Client: A tryptophan sits in a loop of my target, right beside an aspartate. The protein is the divalent cation tolerance protein CutA from Actinomycetes, and the binder is a nanobody.

Target: MTEYVQVSTATPARDQAVELAKGAVRNRLAAGSQIIGPVVSVFWHLGEFGEGEEWRLLLTTTTERYPELEKYLLESHPWDNPEVIAVPLTAGAPRCLEWIQASVAPQSPA

Starting nanobody: AVQLQASGGGFVQPGGSLRLSCAASGFPVMFQIMNWFRQAPGKEREFVSEIDGLTGTTYYADSVKGRFTISRDNSKNTVYLQMNSLRAEDTATYYCAKKIQERGSTAIPYYWGQGTQVTVSS

In silico complex, binder last:
């Protein structure tokens, strides 16, 4: 049975999130993506309390494709230690789930 | 693993030109901020130029403005420094660097490549 995840990360600029999302979808690592922003980010960094502006990138994929998506995001992200997290999709409309799986199926080499 | 390989240095007369290359691996240059620095003997390493891999926005030290041009080629994952109208004071080891960026950080460390020597002398 195919399992599905929603993956998220954040970038400090909108165009970075857009280009990461395009790469993920073009390479069939994610079925689709949405970018939410700007958002306020609150965090600790090096012992200092911080606040910033970020763009949240949401990506939908299968558990099977997640390791490759994670690798793509970690290698491509503007930050060296970006937030890359996944949550399981416990349910979805059957045609939506079929669309996710079809969208991330590897393309055959020519 | 992040690797930066600089090349293209050499010996050149004043007024001459050189083109430095920095081949990057372990990350796509497109998503990173890339720099050139230089260090003359007995001096501190100094900023030369910067390029935003995504936007193509560039910055230059005042001492090289109008003479040096930074560029990148995403298909080769390579950054370049075109150095024209070279002067004796441009003599240095030139280093390619990748800016290390983290959420909220104001102190920005770099990954450094090995240097390539540029010598400008009559």
């Amino acid at each position: 049975m195919t399992e599905y995840v929603q993956v998220s990360t954040a970038t400090p600029a909108r165009d970075q999130a857009v280009e990461l999302a395009k790469g993920a979808v073009r390479n069939r690592l994610a079925a689709g993506s949405q970018i939410i922003g700007p958002v306020v980010s609150v965090f600790w960094h090096l012992g200092e309390f911080g606040e910033g502006e970020e763009w949240r990138l949401l990506l939908t994929t299968t558990t099977e494709r997640y390791p490759e998506l994670e690798k793509y995001l970690l290698e491509s992200h503007p930050w060296d230690n970006p937030e890359v997290i996944a949550v399981p999709l416990t349910a979805g409309a059957p045609r939506c789930l079929e669309w996710i799986q079809a969208s991330v199926a590897p393309q055959s080499p020519a | 693993a992040v690797q930066l390989q600089a090349s293209g240095g050499g010996f050149v007369q004043p007024g001459g030109s050189l083109r430095l290359s920095c081949a990057a691996s372990g990350f796509p240059v497109m998503f990173q901020i890339m720099n050139w620095f230089r260090q003359a003997p007995g001096k501190e390493r100094e900023f030369v130029s910067e390029i935003d891999g995504l936007t193509g926005t560039t910055y230059y030290a005042d001492s090289v403005k109008g003479r040096f041009t930074i560029s990148r080629d995403n298909s080769k994952n390579t950054v370049y420094l075109q150095m024209n109208s070279l002067r004796a004071e441009d003599t240095a080891t030139y280093y390619c660097a990748k800016k290390i960026q983290e959420r909220g950080s104001t102190a920005i460390p770099y990954y450094w490549g090995q240097g390539t020597q540029v010598t400008v002398s009559s």

How do they meet?

Consultant: That pair is Trp79 and Asp80. Numbering each chain sequentially, without an antibody scheme, the binder's CDR3 lays Arg103 against Trp79 and pairs Lys98 with Asp80. CDR1 and CDR2 rest on a target helix around Glu19, and CDR1 also reaches target Ser76 and His77. All structures and outcomes here come from comparing computed predictions, not from measurement. Each variant is built on the best design so far, the reference.

Client: Is Met30Gly/Ile100Leu enhancing, neutral or detrimental for affinity?

Consultant: Strongly detrimental, by prediction. In the starting binder, Met30 lies against target Glu19 and Ile100 against target Asp80; the variant has no reliable placement. Glycine removes a side chain and leucine shifts a branch, so either could spoil the fit.

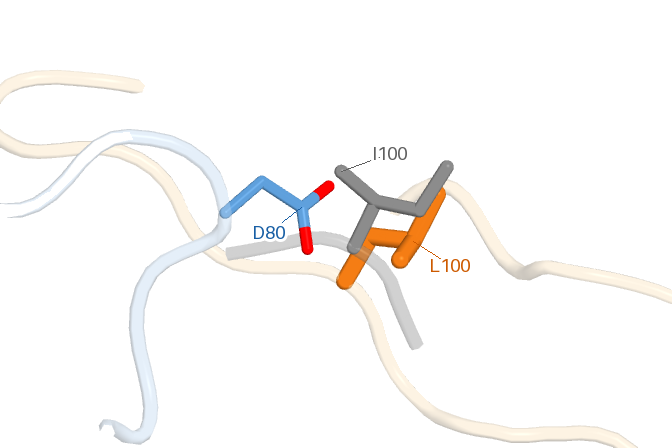
Ile100Leu beside target Asp80, with the old side chain gray, the new one orange and target residues blue. The close-ups each come from a single predicted structure, whose polar contacts are dashed; the text goes by what most predictions agree on, which may be fewer bonds.

Client: Were the binder to carry Gly26Ala, how would it fare?

Consultant: Likely worse than the reference. Gly26 in CDR1 only grazes target Glu75, and with alanine the docking becomes uncertain. That faint contact explains little; the loop may prefer a backbone shape that alanine disfavors.

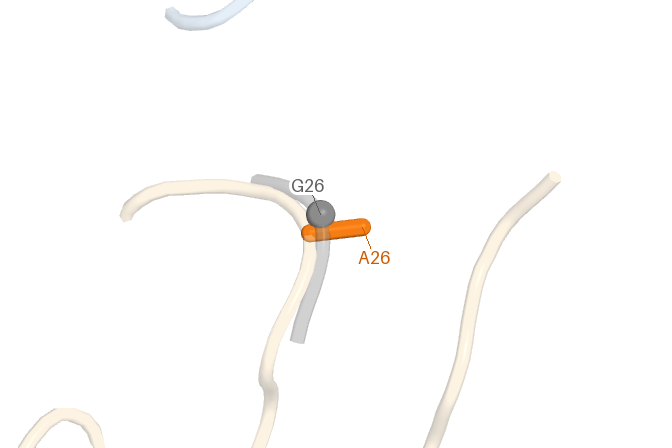
Gly26Ala, with no target residue near enough to draw.

Client: Is Leu54His predicted to be an improvement?

Consultant: No, a step backward. Leu54 in CDR2 nestles against Asp15, Gln16 and Glu19 on the target helix, while histidine yields no dependable complex. Although those neighbors are polar, their carbon stems may suit leucine better than a flat, polar ring.

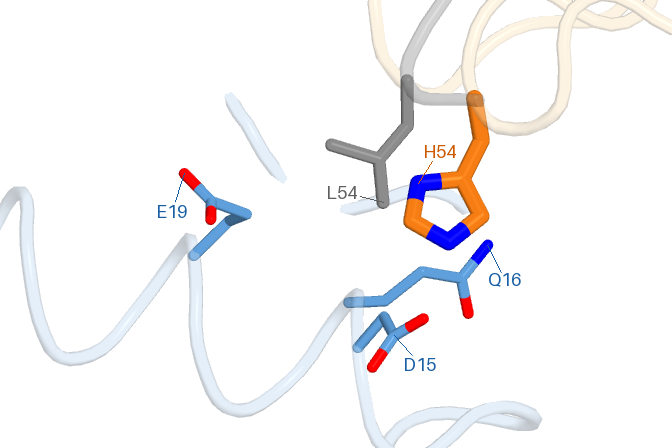
Leu54His with target Asp15, Gln16 and Glu19.

Client: Rate Gly104Ala: helps, hurts or neutral?

Consultant: It hurts badly in the prediction. Gly104 in CDR3 just brushes target Phe43 and His45, yet adding a methyl group leaves the binder without a clear position. The loop probably needs glycine's small size or backbone freedom here.

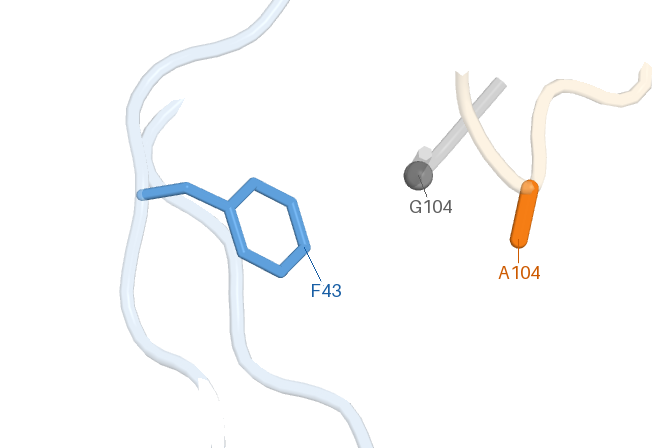
Gly104Ala overlaid on the reference pose, near target Phe43.

Client: Tell me plainly whether Gln32Gly/Lys99Glu/Gln101Lys helps or harms binding.

Consultant: It is expected to harm it greatly. Binder Gln32 hydrogen-bonds to the backbone of target His77, binder Gln101 pairs backbones with target Asp80, and binder Lys99 has no steady partner. The variant finds no convincing fit. Losing the Gln32 side chain could matter, but so could either charge change.

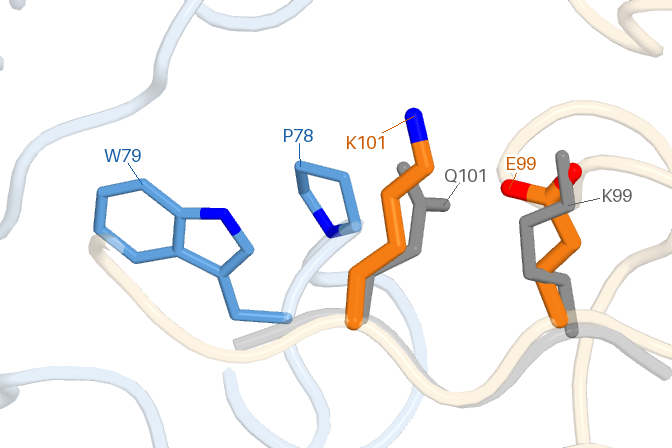
Gln101Lys and Lys99Glu with target Pro78 and Trp79.

Client: How would you classify Leu54Ile/Arg103Leu?

Consultant: As highly detrimental to predicted affinity. Binder Arg103 lies against target Phe43 and Trp79, forms salt bridges with target Glu54 and Glu83, and bonds through its backbone to target His45. Leucine has neither its reach nor its charge, and no trustworthy complex emerges. Isoleucine may also disturb the helix contact of binder Leu54, so the blame cannot be assigned.

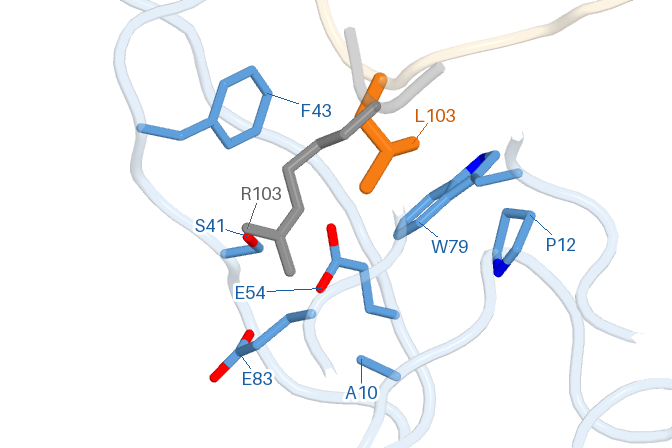
Arg103Leu overlaid on the reference pose, among target residues including Phe43, Glu54, Trp79 and Glu83.

Client: How would the binder fare with Glu102Asp?

Consultant: Likely better than the reference. This CDR3 residue still leans on target His45, and now also hydrogen-bonds to the backbone of target Asp80 and Asn81, although binder Ser105 loses touch with His45. The charge is unchanged, so the shorter side chain seems to position the carboxylate better. Asp102 is carried forward.

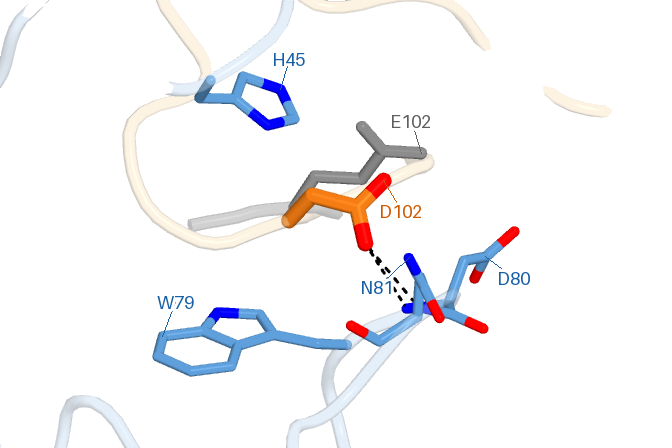
Glu102Asp with target His45, Trp79, Asp80 and Asn81.

Client: Does Tyr111His improve on that new reference?

Consultant: No, they are predicted to be roughly equal. Binder Tyr111 has no consistent target contact, whereas histidine hydrogen-bonds to target Asp80. Such a bond may merely replace one with water. Tyr111 stays.

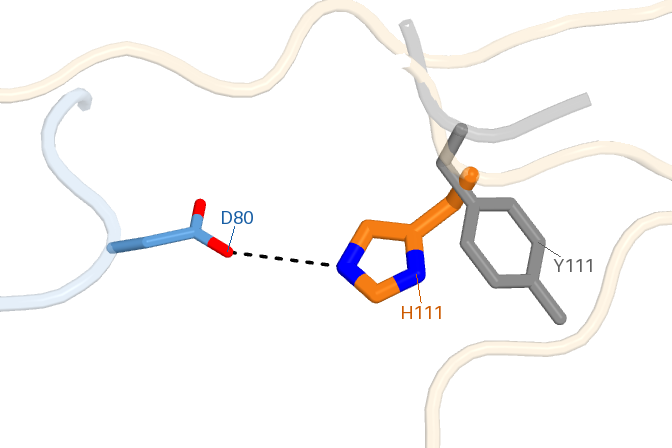
Tyr111His beside target Asp80.

Client: What is your rating of Gln101Tyr/Asp102Glu?

Consultant: It hurts severely, as modelled. The reference holds target Asp80 through the Gln101 backbone, and target His45, Asp80 and Asn81 through Asp102; the variant cannot be placed with confidence. Restoring glutamate undoes the earlier gain, but the starting design docks with glutamate, so the bulky tyrosine probably contributes too.

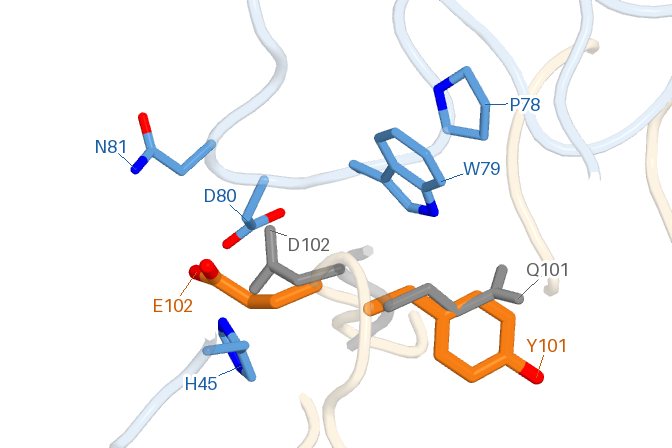
Asp102Glu and Gln101Tyr with target His45 and Pro78 through Asn81.

Client: Does Arg103Leu/Gly104Phe help or harm?

Consultant: It harms predicted binding heavily, leaving no settled arrangement. Leucine cannot keep arginine's salt bridges to target Glu54 and Glu83, and phenylalanine puts a ring where glycine skims target Phe43 and His45. Since even alanine is costly in place of that glycine, the arginine's share is unclear.

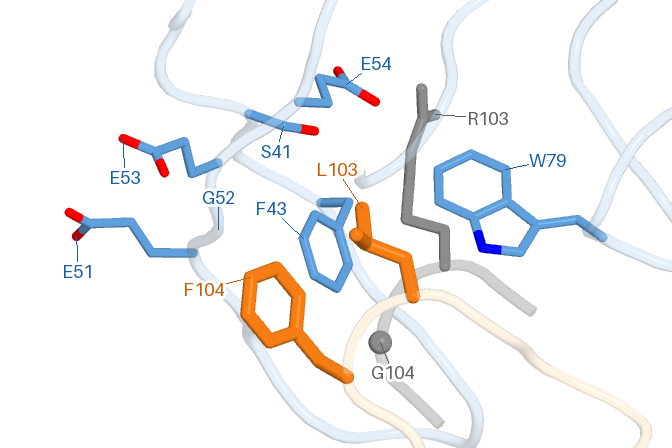
Arg103Leu and Gly104Phe among target residues including Phe43, Glu54 and Trp79.

Client: Classify Gly26Asn/Pro28Asn/Gln101Met for me.

Consultant: Enhancing, the prediction says. In CDR1, Asn28 keeps proline's contact with target Ser76 and adds a backbone hydrogen bond to target Glu75, plausibly because it has the amide hydrogen that proline lacks. Binder Asn26 still only grazes Glu75, and asparagine tolerates some glycine-like backbone shapes. Binder Met101 preserves the backbone pairing with target Asp80, which binder Tyr111 now touches and hydrogen-bonds to. No mutation earns the credit alone, and all three enter the reference.

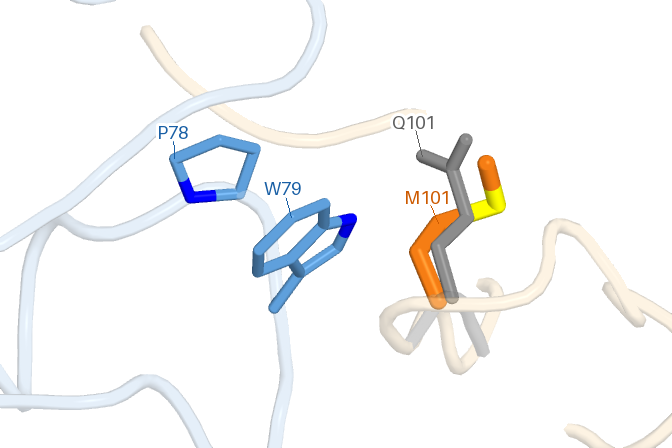
Gln101Met with target Pro78 and Trp79.

Client: Were it to carry Asp102Val, how would it compare?

Consultant: Likely worse. Valine still rests on target His45, but its side chain cannot hydrogen-bond to the backbone of target Asp80 and Asn81. Binder Tyr111 also stops pressing against Asp80. Filling the space appears insufficient without a polar group.

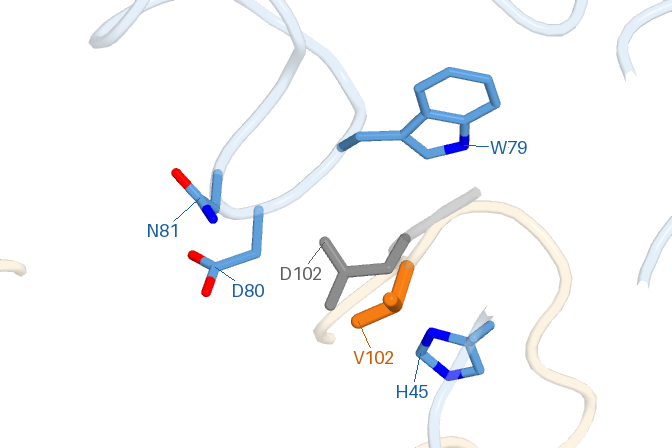
Asp102Val with target His45, Trp79, Asp80 and Asn81.

Client: Is Ile100Tyr/Ile108Thr/Tyr111His expected to be an improvement?

Consultant: No, about equal, so the reference stands. Binder Tyr100 keeps the contact with target Asp80 and adds a hydrogen bond to target Asn81, while the binder's Met101 backbone gains a bond to Asp80. Against that, binder Asp102 loses its bond to the Asp80 backbone, and His111 bonds to Asp80 without tyrosine's packing. Binder position 108 has no steady contact either way. Gains and losses may cancel.

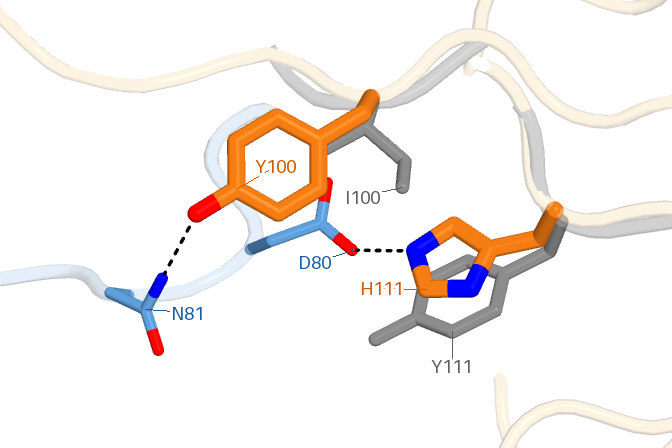
Ile100Tyr and Tyr111His with target Asp80 and Asn81.

Client: Rate Asp102Ser.

Consultant: It is predicted to hurt a great deal. Aspartate touches target His45 and bonds to the backbone of target Asp80 and Asn81, whereas serine gives no credible docking. Its hydroxyl may fall short of those partners, though the contacts do not explain why it fares worse than valine.

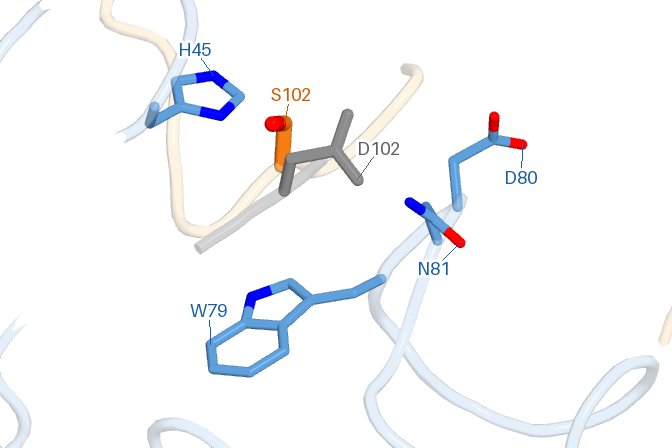
Asp102Ser overlaid on the reference pose, with target His45, Trp79, Asp80 and Asn81.

Client: Plainly, does Gln32Trp/Arg103Val/Gly104Ile help or harm?

Consultant: It harms modelled binding sharply, and the binder's position becomes doubtful. Tryptophan replaces the glutamine bonded to target His77, valine gives up the salt bridges to target Glu54 and Glu83, and isoleucine adds bulk near target Phe43 and His45. Any of these might suffice.

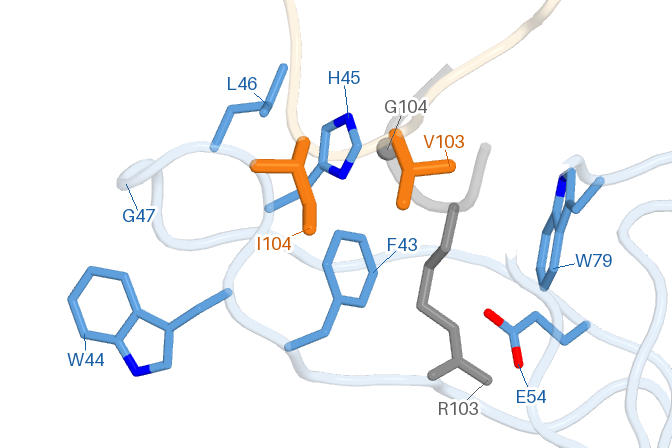
Arg103Val and Gly104Ile overlaid on the reference pose, with target residues including Phe43, His45, Glu54 and Trp79.

Client: And Gln32Pro: enhancing, neutral or detrimental?

Consultant: Very detrimental, as computed. Proline cannot reproduce glutamine's hydrogen bond to the target's His77 backbone, and no well-defined complex results. Its ring also constrains the binder's own backbone, so a distorted CDR1 is as plausible a cause as the missing bond.

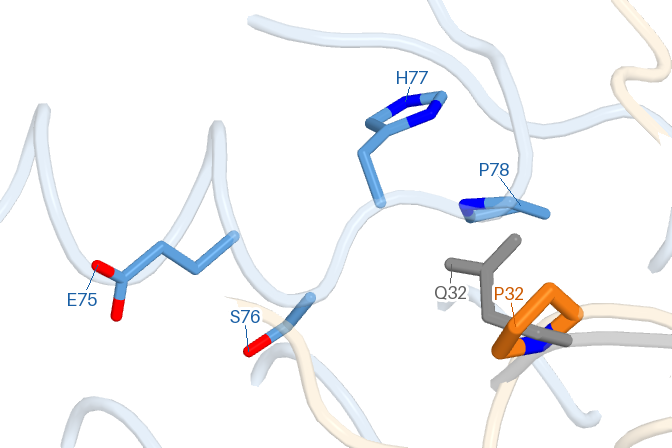
Gln32Pro overlaid on the reference pose, with target Glu75 through Pro78.

Client: How would Ile100Tyr/Pro109Glu fare?

Consultant: Likely better than the reference, which it replaces. Binder Tyr100 lies on target Asp80, as isoleucine does, and also hydrogen-bonds to target Asn81. The binder's Met101 backbone gains a bond to Asp80 as its Tyr111 loses one, and its Asp102 trades bonds to the target backbone for another kind with Asn81. Neither proline nor glutamate at binder position 109 steadily touches the target. Still, Tyr100 also appears in a neutral variant, so it cannot take sole credit.

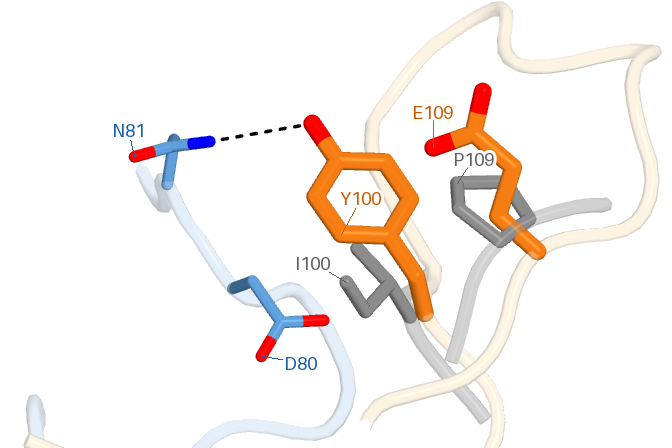
Ile100Tyr and Pro109Glu with target Asp80 and Asn81.

Client: Is Gln32Lys/Tyr100Ile predicted to improve on that?

Consultant: No, it comes out roughly level and is not kept. Lysine maintains the bond to the target's His77 backbone. Isoleucine loses the bond to target Asn81 and scarcely reaches target Asp80, and binder Tyr111 slips off Asp80, but binder Asp102 returns to the backbone of both target residues. That rearrangement, or the lysine, may offset the loss of tyrosine.

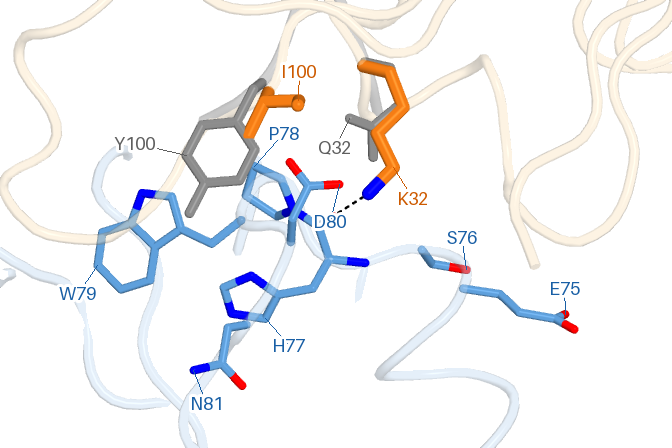
Gln32Lys and Tyr100Ile with target Glu75 through Asn81.

Client: Does Phe31Ser/Gly104Arg help, hurt or do neither?

Consultant: It should hurt considerably, according to the prediction. Phe31 in CDR1 spans target Glu19, Leu20 and Ser76, a surface too broad for serine. Arginine meanwhile brings a long side chain to the glycine position beside target Phe43 and His45. The variant has no secure placement, and either mutation could be responsible.

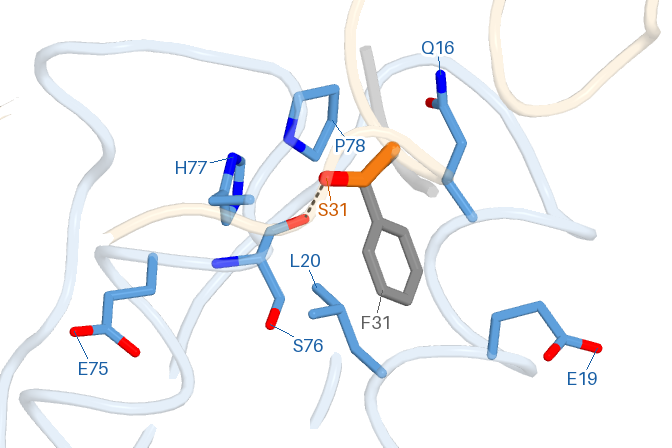
Phe31Ser among target residues including Glu19, Leu20 and Ser76.

Client: Which design comes out best overall?

Consultant: The one carrying Gly26Asn/Pro28Asn/Ile100Tyr/Gln101Met/Glu102Asp/Pro109Glu. It is predicted to be far better than the start, with moderate confidence in its interface.

Final nanobody: AVQLQASGGGFVQPGGSLRLSCAASNFNVMFQIMNWFRQAPGKEREFVSEIDGLTGTTYYADSVKGRFTISRDNSKNTVYLQMNSLRAEDTATYYCAKKYMDRGSTAIEYYWGQGTQVTVSS

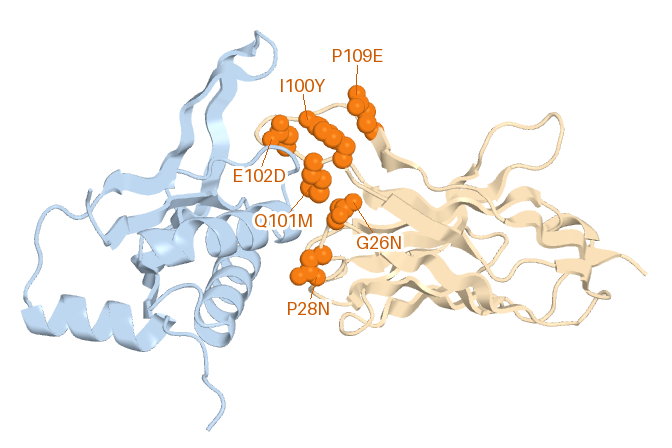
The whole final complex, target pale blue and binder pale orange, with side chains that differ from the start as orange spheres.

Client: So what does this target want from a binder?

Consultant: The predictions favor a CDR3 that follows the target loop from Trp79 to Asn81. On the binder, that means Lys98 pairing with target Asp80, the backbone of position 101 bonding to the same residue, and a short carboxylate at 102, where aspartate outperforms glutamate, valine and serine. Tyrosine at 100 reaches target Asn81, though isoleucine does as well alongside Lys32. Arg103 suits the target's neighboring aromatic and acidic residues despite target Arg56 nearby, although it is never changed alone. Position 104 is best left as glycine.

Elsewhere on the binder, the favored design keeps hydrophobic Met30, Phe31 and Leu54 against the helix around target Glu19, a backbone able to hydrogen-bond at 28, and a long hydrogen-bond donor at 32. The predictions argue against bulk at 104, proline at 32, histidine at 54 and alanine at 26, and against assuming that every added hydrogen bond makes a better design.